The starting design was a nanobody modelled against a GNAT family N-acetyltransferase from Eubacteriales, with its CDR3 loop reaching onto the target's strands and CDR1 and CDR2 lending support. All structures and binding effects described here came from computation, not experiment.

Target sequence: MELTTERCLVRNMMMKDADDVYQVLSDERVMTHIEPAFDIERTKNFIQSAGLCEPPLVYSIVWKMTGKVIGHAIFHLFEKNDYEIGWVLHQNYWGMGIANEVTKELIKYARYLGVESCIIECDERQIASQKVAIKNGFAYEDESDNLKRYRLVL

Starting nanobody: EVQLLESGGGLVQPGGSLRLSCAASGRGVSLYIMAWFRQAPGKERELVSEINRIGSTNYADSVKGRFTISRDNSKNTLYLQMNSLKPEDTAVYYCNALRFFSGGFYQYWGQGTLVTVSS

Structure prediction before any mutation:
Amino acid sequence: MELTTERCLVRNMMMKDADDVYQVLSDERVMTHIEPAFDIERTKNFIQSAGLCEPPLVYSIVWKMTGKVIGHAIFHLFEKNDYEIGWVLHQNYWGMGIANEVTKELIKYARYLGVESCIIECDERQIASQKVAIKNGFAYEDESDNLKRYRLVL
Amino acid sequence: EVQLLESGGGLVQPGGSLRLSCAASGRGVSLYIMAWFRQAPGKERELVSEINRIGSTNYADSVKGRFTISRDNSKNTLYLQMNSLKPEDTAVYYCNALRFFSGGFYQYWGQGTLVTVSS
Repeated sequence: MELTTERCLVRNMMMKDADDVYQVLSDERVMTHIEPAFDIERTKNFIQSAGLCEPPLVYSIVWKMTGKVIGHAIFHLFEKNDYEIGWVLHQNYWGMGIANEVTKELIKYARYLGVESCIIECDERQIASQKVAIKNGFAYEDESDNLKRYRLVL
Repeated sequence: EVQLLESGGGLVQPGGSLRLSCAASGRGVSLYIMAWFRQAPGKERELVSEINRIGSTNYADSVKGRFTISRDNSKNTLYLQMNSLKPEDTAVYYCNALRFFSGGFYQYWGQGTLVTVSS
């Protein structure tokens, strides 16, 4: 994957991204509704198991202006021909519309691939994720495992 | 709410074999990356092998060719076949399940099963 937005590049993770990814995943505020914050070894394992696997489950979000990795995009098979999409961003990049910008490009890429539906799942406390889903035309579907599920039929 | 329970550990001589199982309950794991980690005394936990949702696998260099990871989603179970065991394989082996979703990921660990490779 190599996708370009106005301000970001979404590309395959590389192990060289480890320090930047660590800055994101070690931040307790970023990880509040996810998991306890990661140390560097846990971060490297994450890159190996989720970013470097084939096909990848997560991708680096690169801030074009600086070339730094500011978070990761989630883009992977959910069921059959449905794909789950999402994002995790460094706290310094919240409130800038980046999540929506990346989400739109992921949806566009899913259409190009012939994906049947996009899925967004989030904890009820993840208001930003819910807003991004609604803004992009996803419809609330159900709740499973304490995650709200939204679907966009392509 | 995935619960993971490992079994199949034990004492084995060098060159021997063991098969570890990890039974998942509470929820199906078909959407999860499943993995085996191990932790030897005095060492940090390390990834041994993983298998993603579509069956793609990865192995630590130290176990390639000797260990085989597999999963049976109909039984909600992860396996690790360990052949040609060496004393350096002695560790507590942990099952791990990782699910990515739009707002992040959830991760679950088992309690571990001890593997001892000794003469």

Numbering runs sequentially along each chain, without an antibody scheme. In CDR3, Ser102 hydrogen-bonded to the target's Glu84, Ile85, Trp87 and Glu121, largely through backbone atoms. The binder's Phe100 and Phe105 lay against hydrophobic patches, while its Arg27 and Arg99 formed salt bridges with the target's Asp145 and Glu121, respectively.

Round 1 tested Phe100His/Ser102Phe in CDR3, which was inferior by the score. The variant could not be placed reliably, so its contacts were unknown. Histidine probably suited the nonpolar patch around the target's Leu57 and Val58 less well, and a phenyl ring may not have fitted where serine nestled against the strands. The starting design remained the reference, the best design so far.

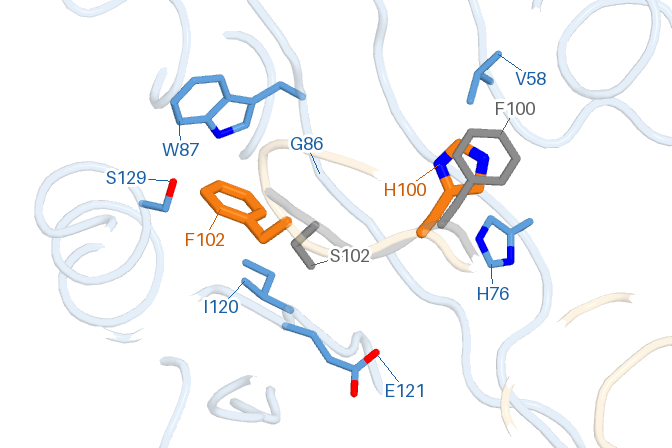
Ser102Phe and Phe100His near the target's His76, Trp87 and Glu121, with old side chains gray, new ones orange and target residues blue. Here and below, any dashes link polar atoms that lie close in one sampled model; the text counts only contacts that most of the models share.

Arg53Asn/Phe100Ile, in round 2, gave a far better predicted binder and became the reference. In CDR2, Asn53 gave up arginine's hydrogen bonds to the target's His76 and Leu77. Ile100 kept phenylalanine's contacts with Phe46, Ala50, Leu57, Val58 and His76, and added Ile74 and a backbone hydrogen bond to His76. A branched aliphatic side chain may have let the loop settle closer, although the two mutations were not separated.

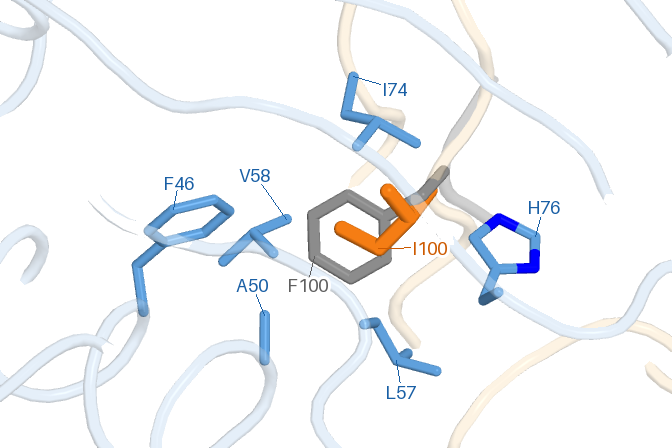
Phe100Ile among the target's Phe46, Leu57, Ile74 and His76.

With Tyr32His/Tyr106Arg in round 3, the modelled interaction got stronger, and both were kept. In CDR1, Tyr32 had only grazed the target's Asp145, whereas His32 rested against Leu57 and His76. In CDR3, Arg106 preserved tyrosine's contact with the target's Leu147 and added a salt bridge to Asp123 and a hydrogen bond to the Asp145 backbone. A positive charge plausibly suited this acidic area, but either mutation could have helped.

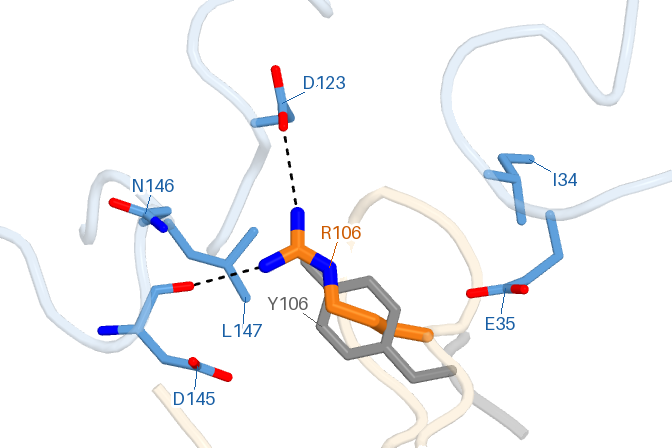
Tyr106Arg beside the target's Asp123, Asp145 and Leu147.

Round 4 brought Gly28Thr/Arg106Trp, which was about level by the score, so the reference stood. Position 28 in CDR1 made no lasting contact before or after. Trp106 still leaned on the target's Leu147 but lost both of arginine's polar bonds, suggesting that these were dispensable or were offset by small shifts elsewhere.

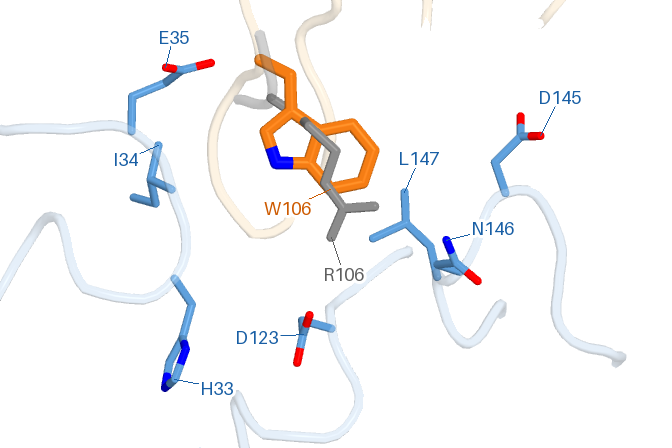
Arg106Trp near the target's Ile34, Asp123 and Leu147.

Asn96Leu/Arg106Trp followed in round 5 and was a better predicted binder, replacing the reference. At the base of CDR3, Leu96 just brushed the target's Ser49, where asparagine had made no steady contact. Trp106 again lost arginine's polar bonds and kept Leu147, but this time hydrogen-bonded to the target's Ile34 backbone. The framework's Phe37 and Leu47 also met the target's helix at Asn45 and Gln48. Leu96 may have influenced how the binder sat, though its own slight contact explained little.

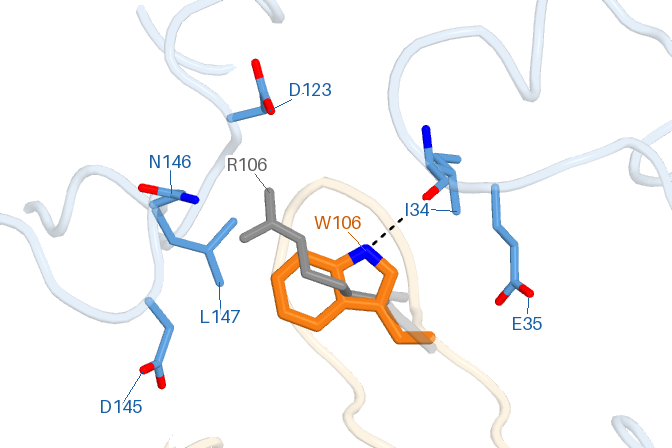
Arg106Trp with the target's Ile34, Glu35 and Leu147.

In round 6, Ser30Phe/Gly103Leu made the modelled interaction much weaker and was dropped. Phe30 in CDR1 lost serine's faint contact with the target's Asp145. Leu103 in CDR3 pressed against the target's Trp87, Cys122, Gln126 and Ser129, but glycine's backbone hydrogen bond to Glu121 disappeared. Making room for a side chain may have pulled the loop away from that strand.

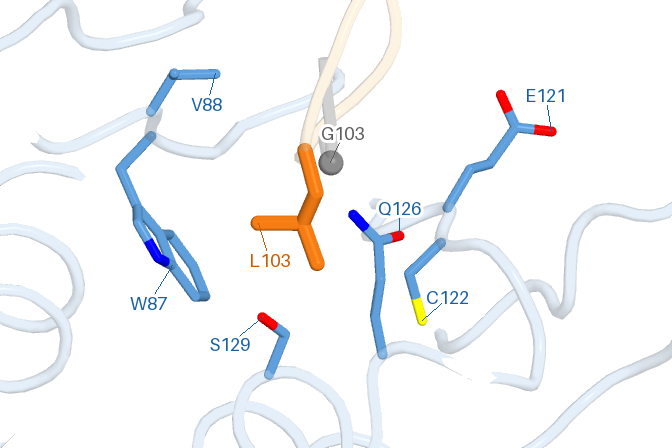
Gly103Leu among the target's Trp87, Glu121, Cys122 and Gln126.

Round 7's CDR3 pair, Ser102Asp/Gln107Tyr, was far inferior by the score. Asp102 found hydrogen bonds to the target's Trp87 and Ser129 but lost serine's bonds to Glu84 and Ile85. A carboxylate was probably costly in this tight space near two target glutamates. Tyr107 lay against the target's Glu35 and Phe38, yet gave up glutamine's hydrogen bonds to Arg42.

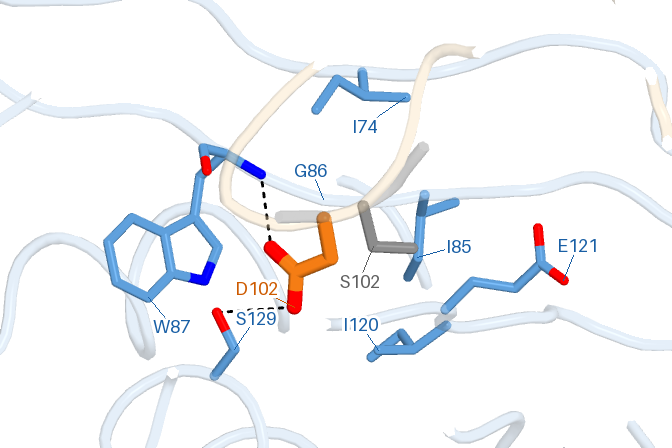
Ser102Asp near the target's Ile85, Trp87, Glu121 and Ser129.

Gly28Ala/Gly104Leu, tried in round 8, was a much poorer predicted binder, with no dependable placement. Gly28 had only skimmed the target's Asp145, and Gly104 in CDR3 had lightly touched Ile34, Ile74 and Val88. Since threonine had been tolerated at position 28, the likelier cause was Leu104, which may have crowded the site or restricted the loop's turn.

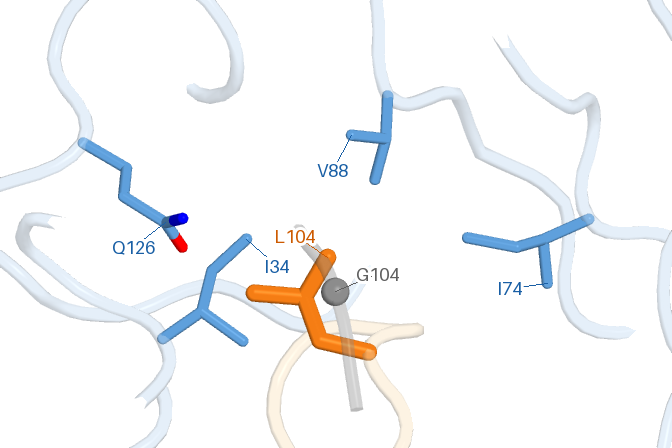
Gly104Leu, laid onto the earlier design's pose, near the target's Ile34, Ile74 and Val88.

Round 9 combined Phe101Tyr/Ser102Leu in CDR3, and the modelled interaction became far weaker. The variant's position was too uncertain to read contacts from. Phe101 had rested on the target's Glu121 and Leu147, and tyrosine added only a hydroxyl. Leucine seemed the greater disruption, bringing bulk and removing the hydroxyl from serine's hydrogen-bond network.

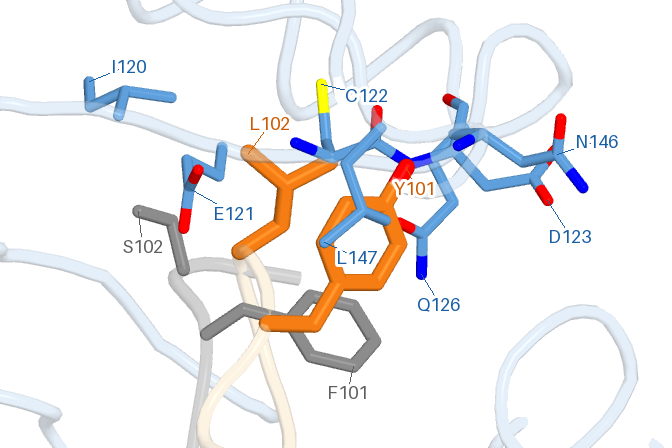
Ser102Leu and Phe101Tyr, laid onto the earlier design's pose, near the target's Ile120, Glu121 and Leu147.

Gly28Pro/Arg99Thr/Phe105Met, in round 10, was superior by the score, and all three were carried forward. Pro28, like glycine, scarcely reached the target's Asp145. Thr99 lost arginine's salt bridges to Glu121 and Asp145, but also ended its close approach to the like-charged Arg149. Met105 kept the target's Leu25, Phe38 and Phe46 while releasing Met31, Ile34, Glu35 and His72. Contacts alone did not explain the gain; relief of repulsion or an easier fit for flexible methionine may have contributed.

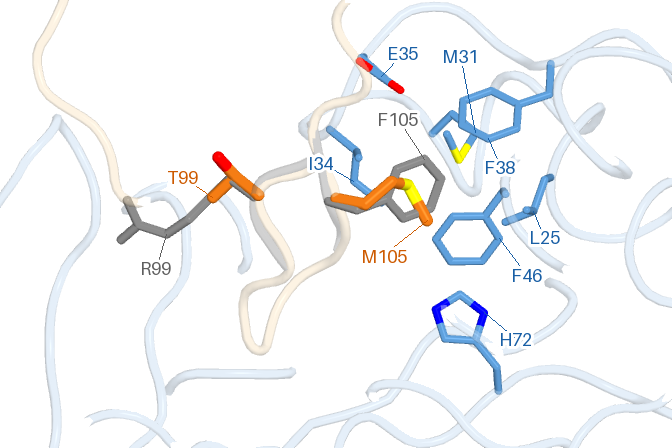
Phe105Met and Arg99Thr, with the target's Leu25, Phe38 and Phe46.

Round 11 introduced Arg27Asn/Gly103Arg and yielded a much poorer predicted binder. Position 27 in CDR1 was by then only marginally in contact, before and after mutation. Arg103 filled the same space as leucine had and bonded to the target's Trp87 and Ser129, but lost glycine's backbone bonds to Glu121 and Gln126. Two very different side chains had now each coincided with losing the Glu121 bond, pointing to a need for glycine.

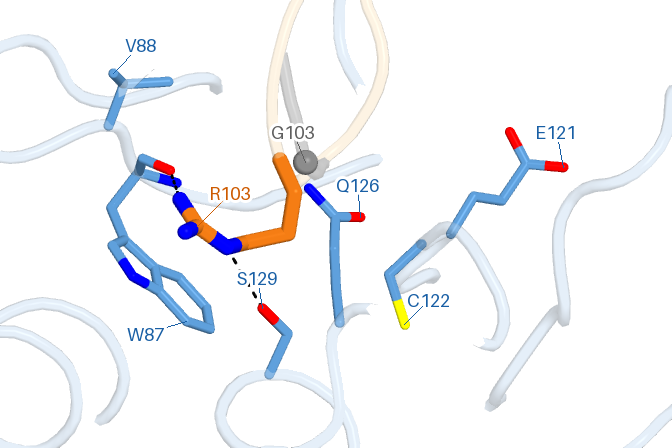
Gly103Arg among the target's Trp87, Gln126 and Ser129.

For Ser102Thr/Met105Phe in round 12, the modelled interaction weakened greatly. Thr102 retained most of serine's bonds and touched more of the strands, but lost the backbone pairing with the target's Trp87. Phe105 regained the target's Met31, Ile34 and His72. Because phenylalanine had served there in earlier references, threonine's extra methyl was the stronger suspect.

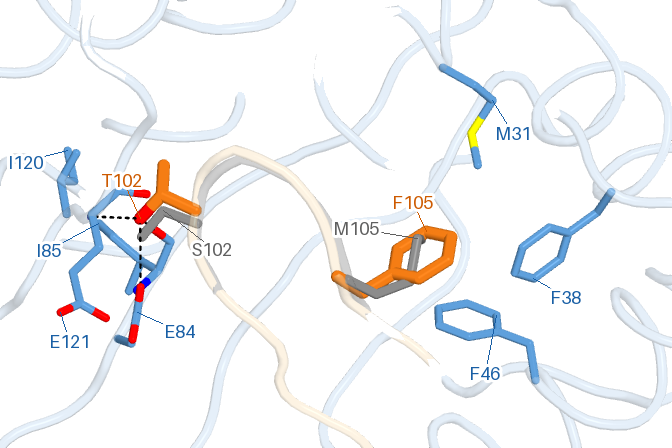
Ser102Thr and Met105Phe, with the target's Phe38, Phe46, Glu84 and Glu121.

Round 13 tested Thr57Ala/Ile100Phe/Met105Tyr, which was far inferior by the score and had no trustworthy pose. Thr57 in CDR2 had made no steady contact. Ile100 had sat against the target's Leu57, Ile74 and His76, and Met105 against Leu25, Phe38 and Phe46. Rings at both positions may have crowded the loop, with tyrosine also bringing a hydroxyl into a nonpolar patch.

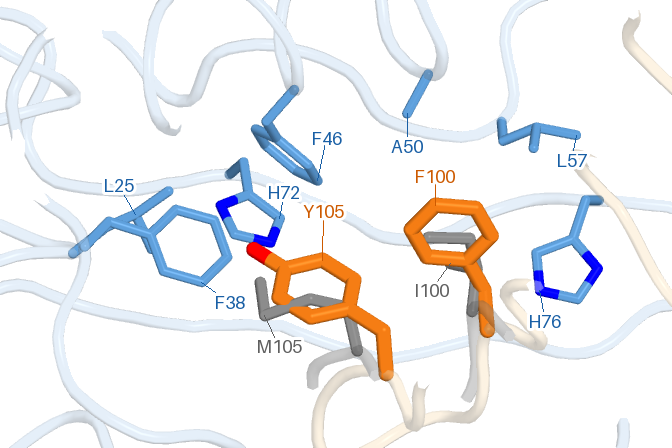
Ile100Phe and Met105Tyr near the target's Leu25, Phe46, Leu57 and His76.

Ser102Ala/Gly104Asn made a far poorer predicted binder in round 14, again without a reliable placement. Alanine could not have supplied serine's side-chain hydrogen bonds, and asparagine put a polar group where glycine had lain near the target's Ile34, Ile74 and Val88. Either could have unsettled the tip of CDR3.

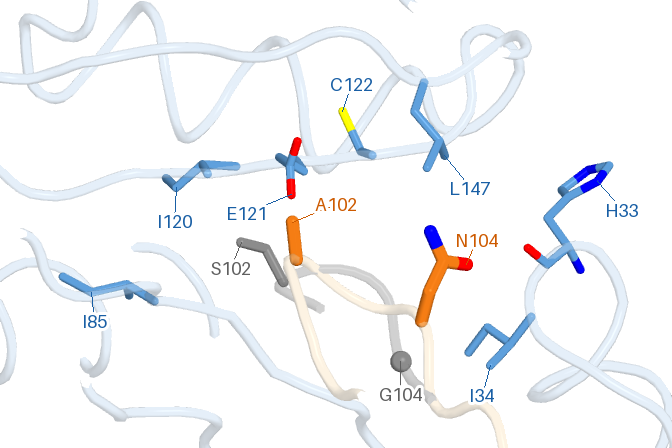
Ser102Ala and Gly104Asn near the target's Ile34, Ile85 and Glu121.

In round 15, Val29Asn/Trp106Tyr/Gln107Asn left the modelled interaction much weaker. Asn29 in CDR1 lost valine's contact with the target's Asp145. Tyr106 touched Ile34 and Leu147 but lacked tryptophan's hydrogen bond to the Ile34 backbone. The shorter Asn107 bonded to the target's Glu35 and Arg42 but no longer lay against the latter. Framework contacts with the target's Asn45 and Gln48 also vanished, so several small losses may have added up.

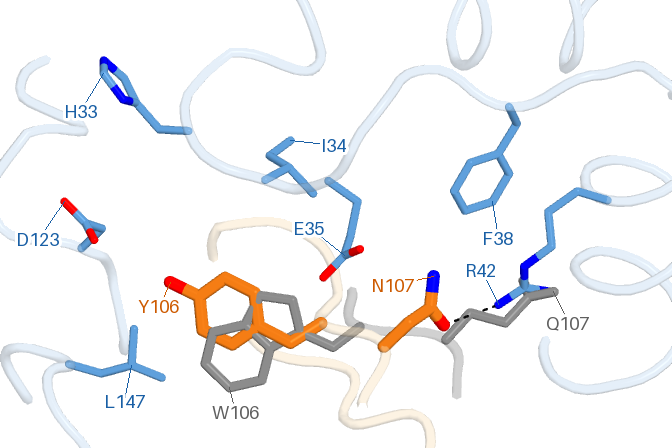
Trp106Tyr and Gln107Asn near the target's Ile34, Glu35, Arg42 and Leu147.

The best design was therefore the reference from round 10, a far better predicted binder than the start, with a confidently modelled interface. It carried Gly28Pro/Tyr32His/Arg53Asn/Asn96Leu/Arg99Thr/Phe100Ile/Phe105Met/Tyr106Trp.

Final sequence: EVQLLESGGGLVQPGGSLRLSCAASGRPVSLHIMAWFRQAPGKERELVSEINNIGSTNYADSVKGRFTISRDNSKNTLYLQMNSLKPEDTAVYYCLALTIFSGGMWQYWGQGTLVTVSS

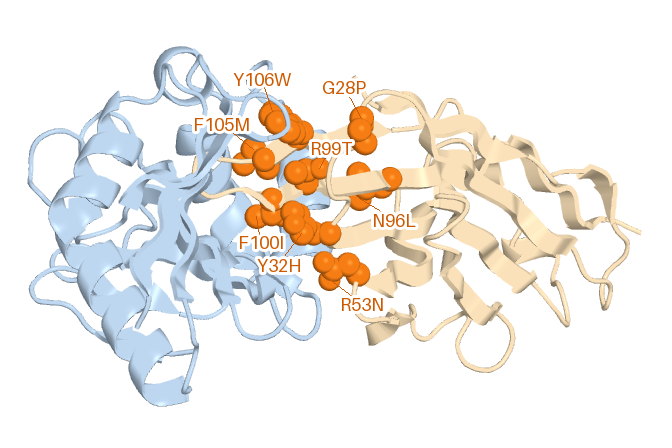
The whole final complex, with the target pale blue, the binder pale orange and side chains that differ from the start as orange spheres.

Although mutations always came in groups, the predictions favored a clear pattern: a compact CDR3 tip, Ser102-Gly103-Gly104, with the first two hydrogen-bonded to the target's strands around Glu84, Trp87 and Glu121. Every variant that altered this tip fared worse, even when it added contacts.

Around the tip, the predictions favored hydrophobic support: branched Ile100 against the target's Leu57, Ile74 and His76, aromatic Phe101 against Glu121 and Leu147, and flexible Met105 against Leu25, Phe38 and Phe46. Trp106 offered both a ring for the target's Leu147 and a hydrogen-bond donor for Ile34, while Gln107 supplied backbone bonds to Glu35 and Arg42. The binder's Val29, His32, Ile33 and Leu98, with framework contacts to the target's Asn45 and Gln48, completed the rim. Salt bridges appeared dispensable. The changes to avoid were added bulk or charge at the tip, removal of the Ser102 hydroxyl, and any trade of the tip's backbone hydrogen bonds for side-chain contact.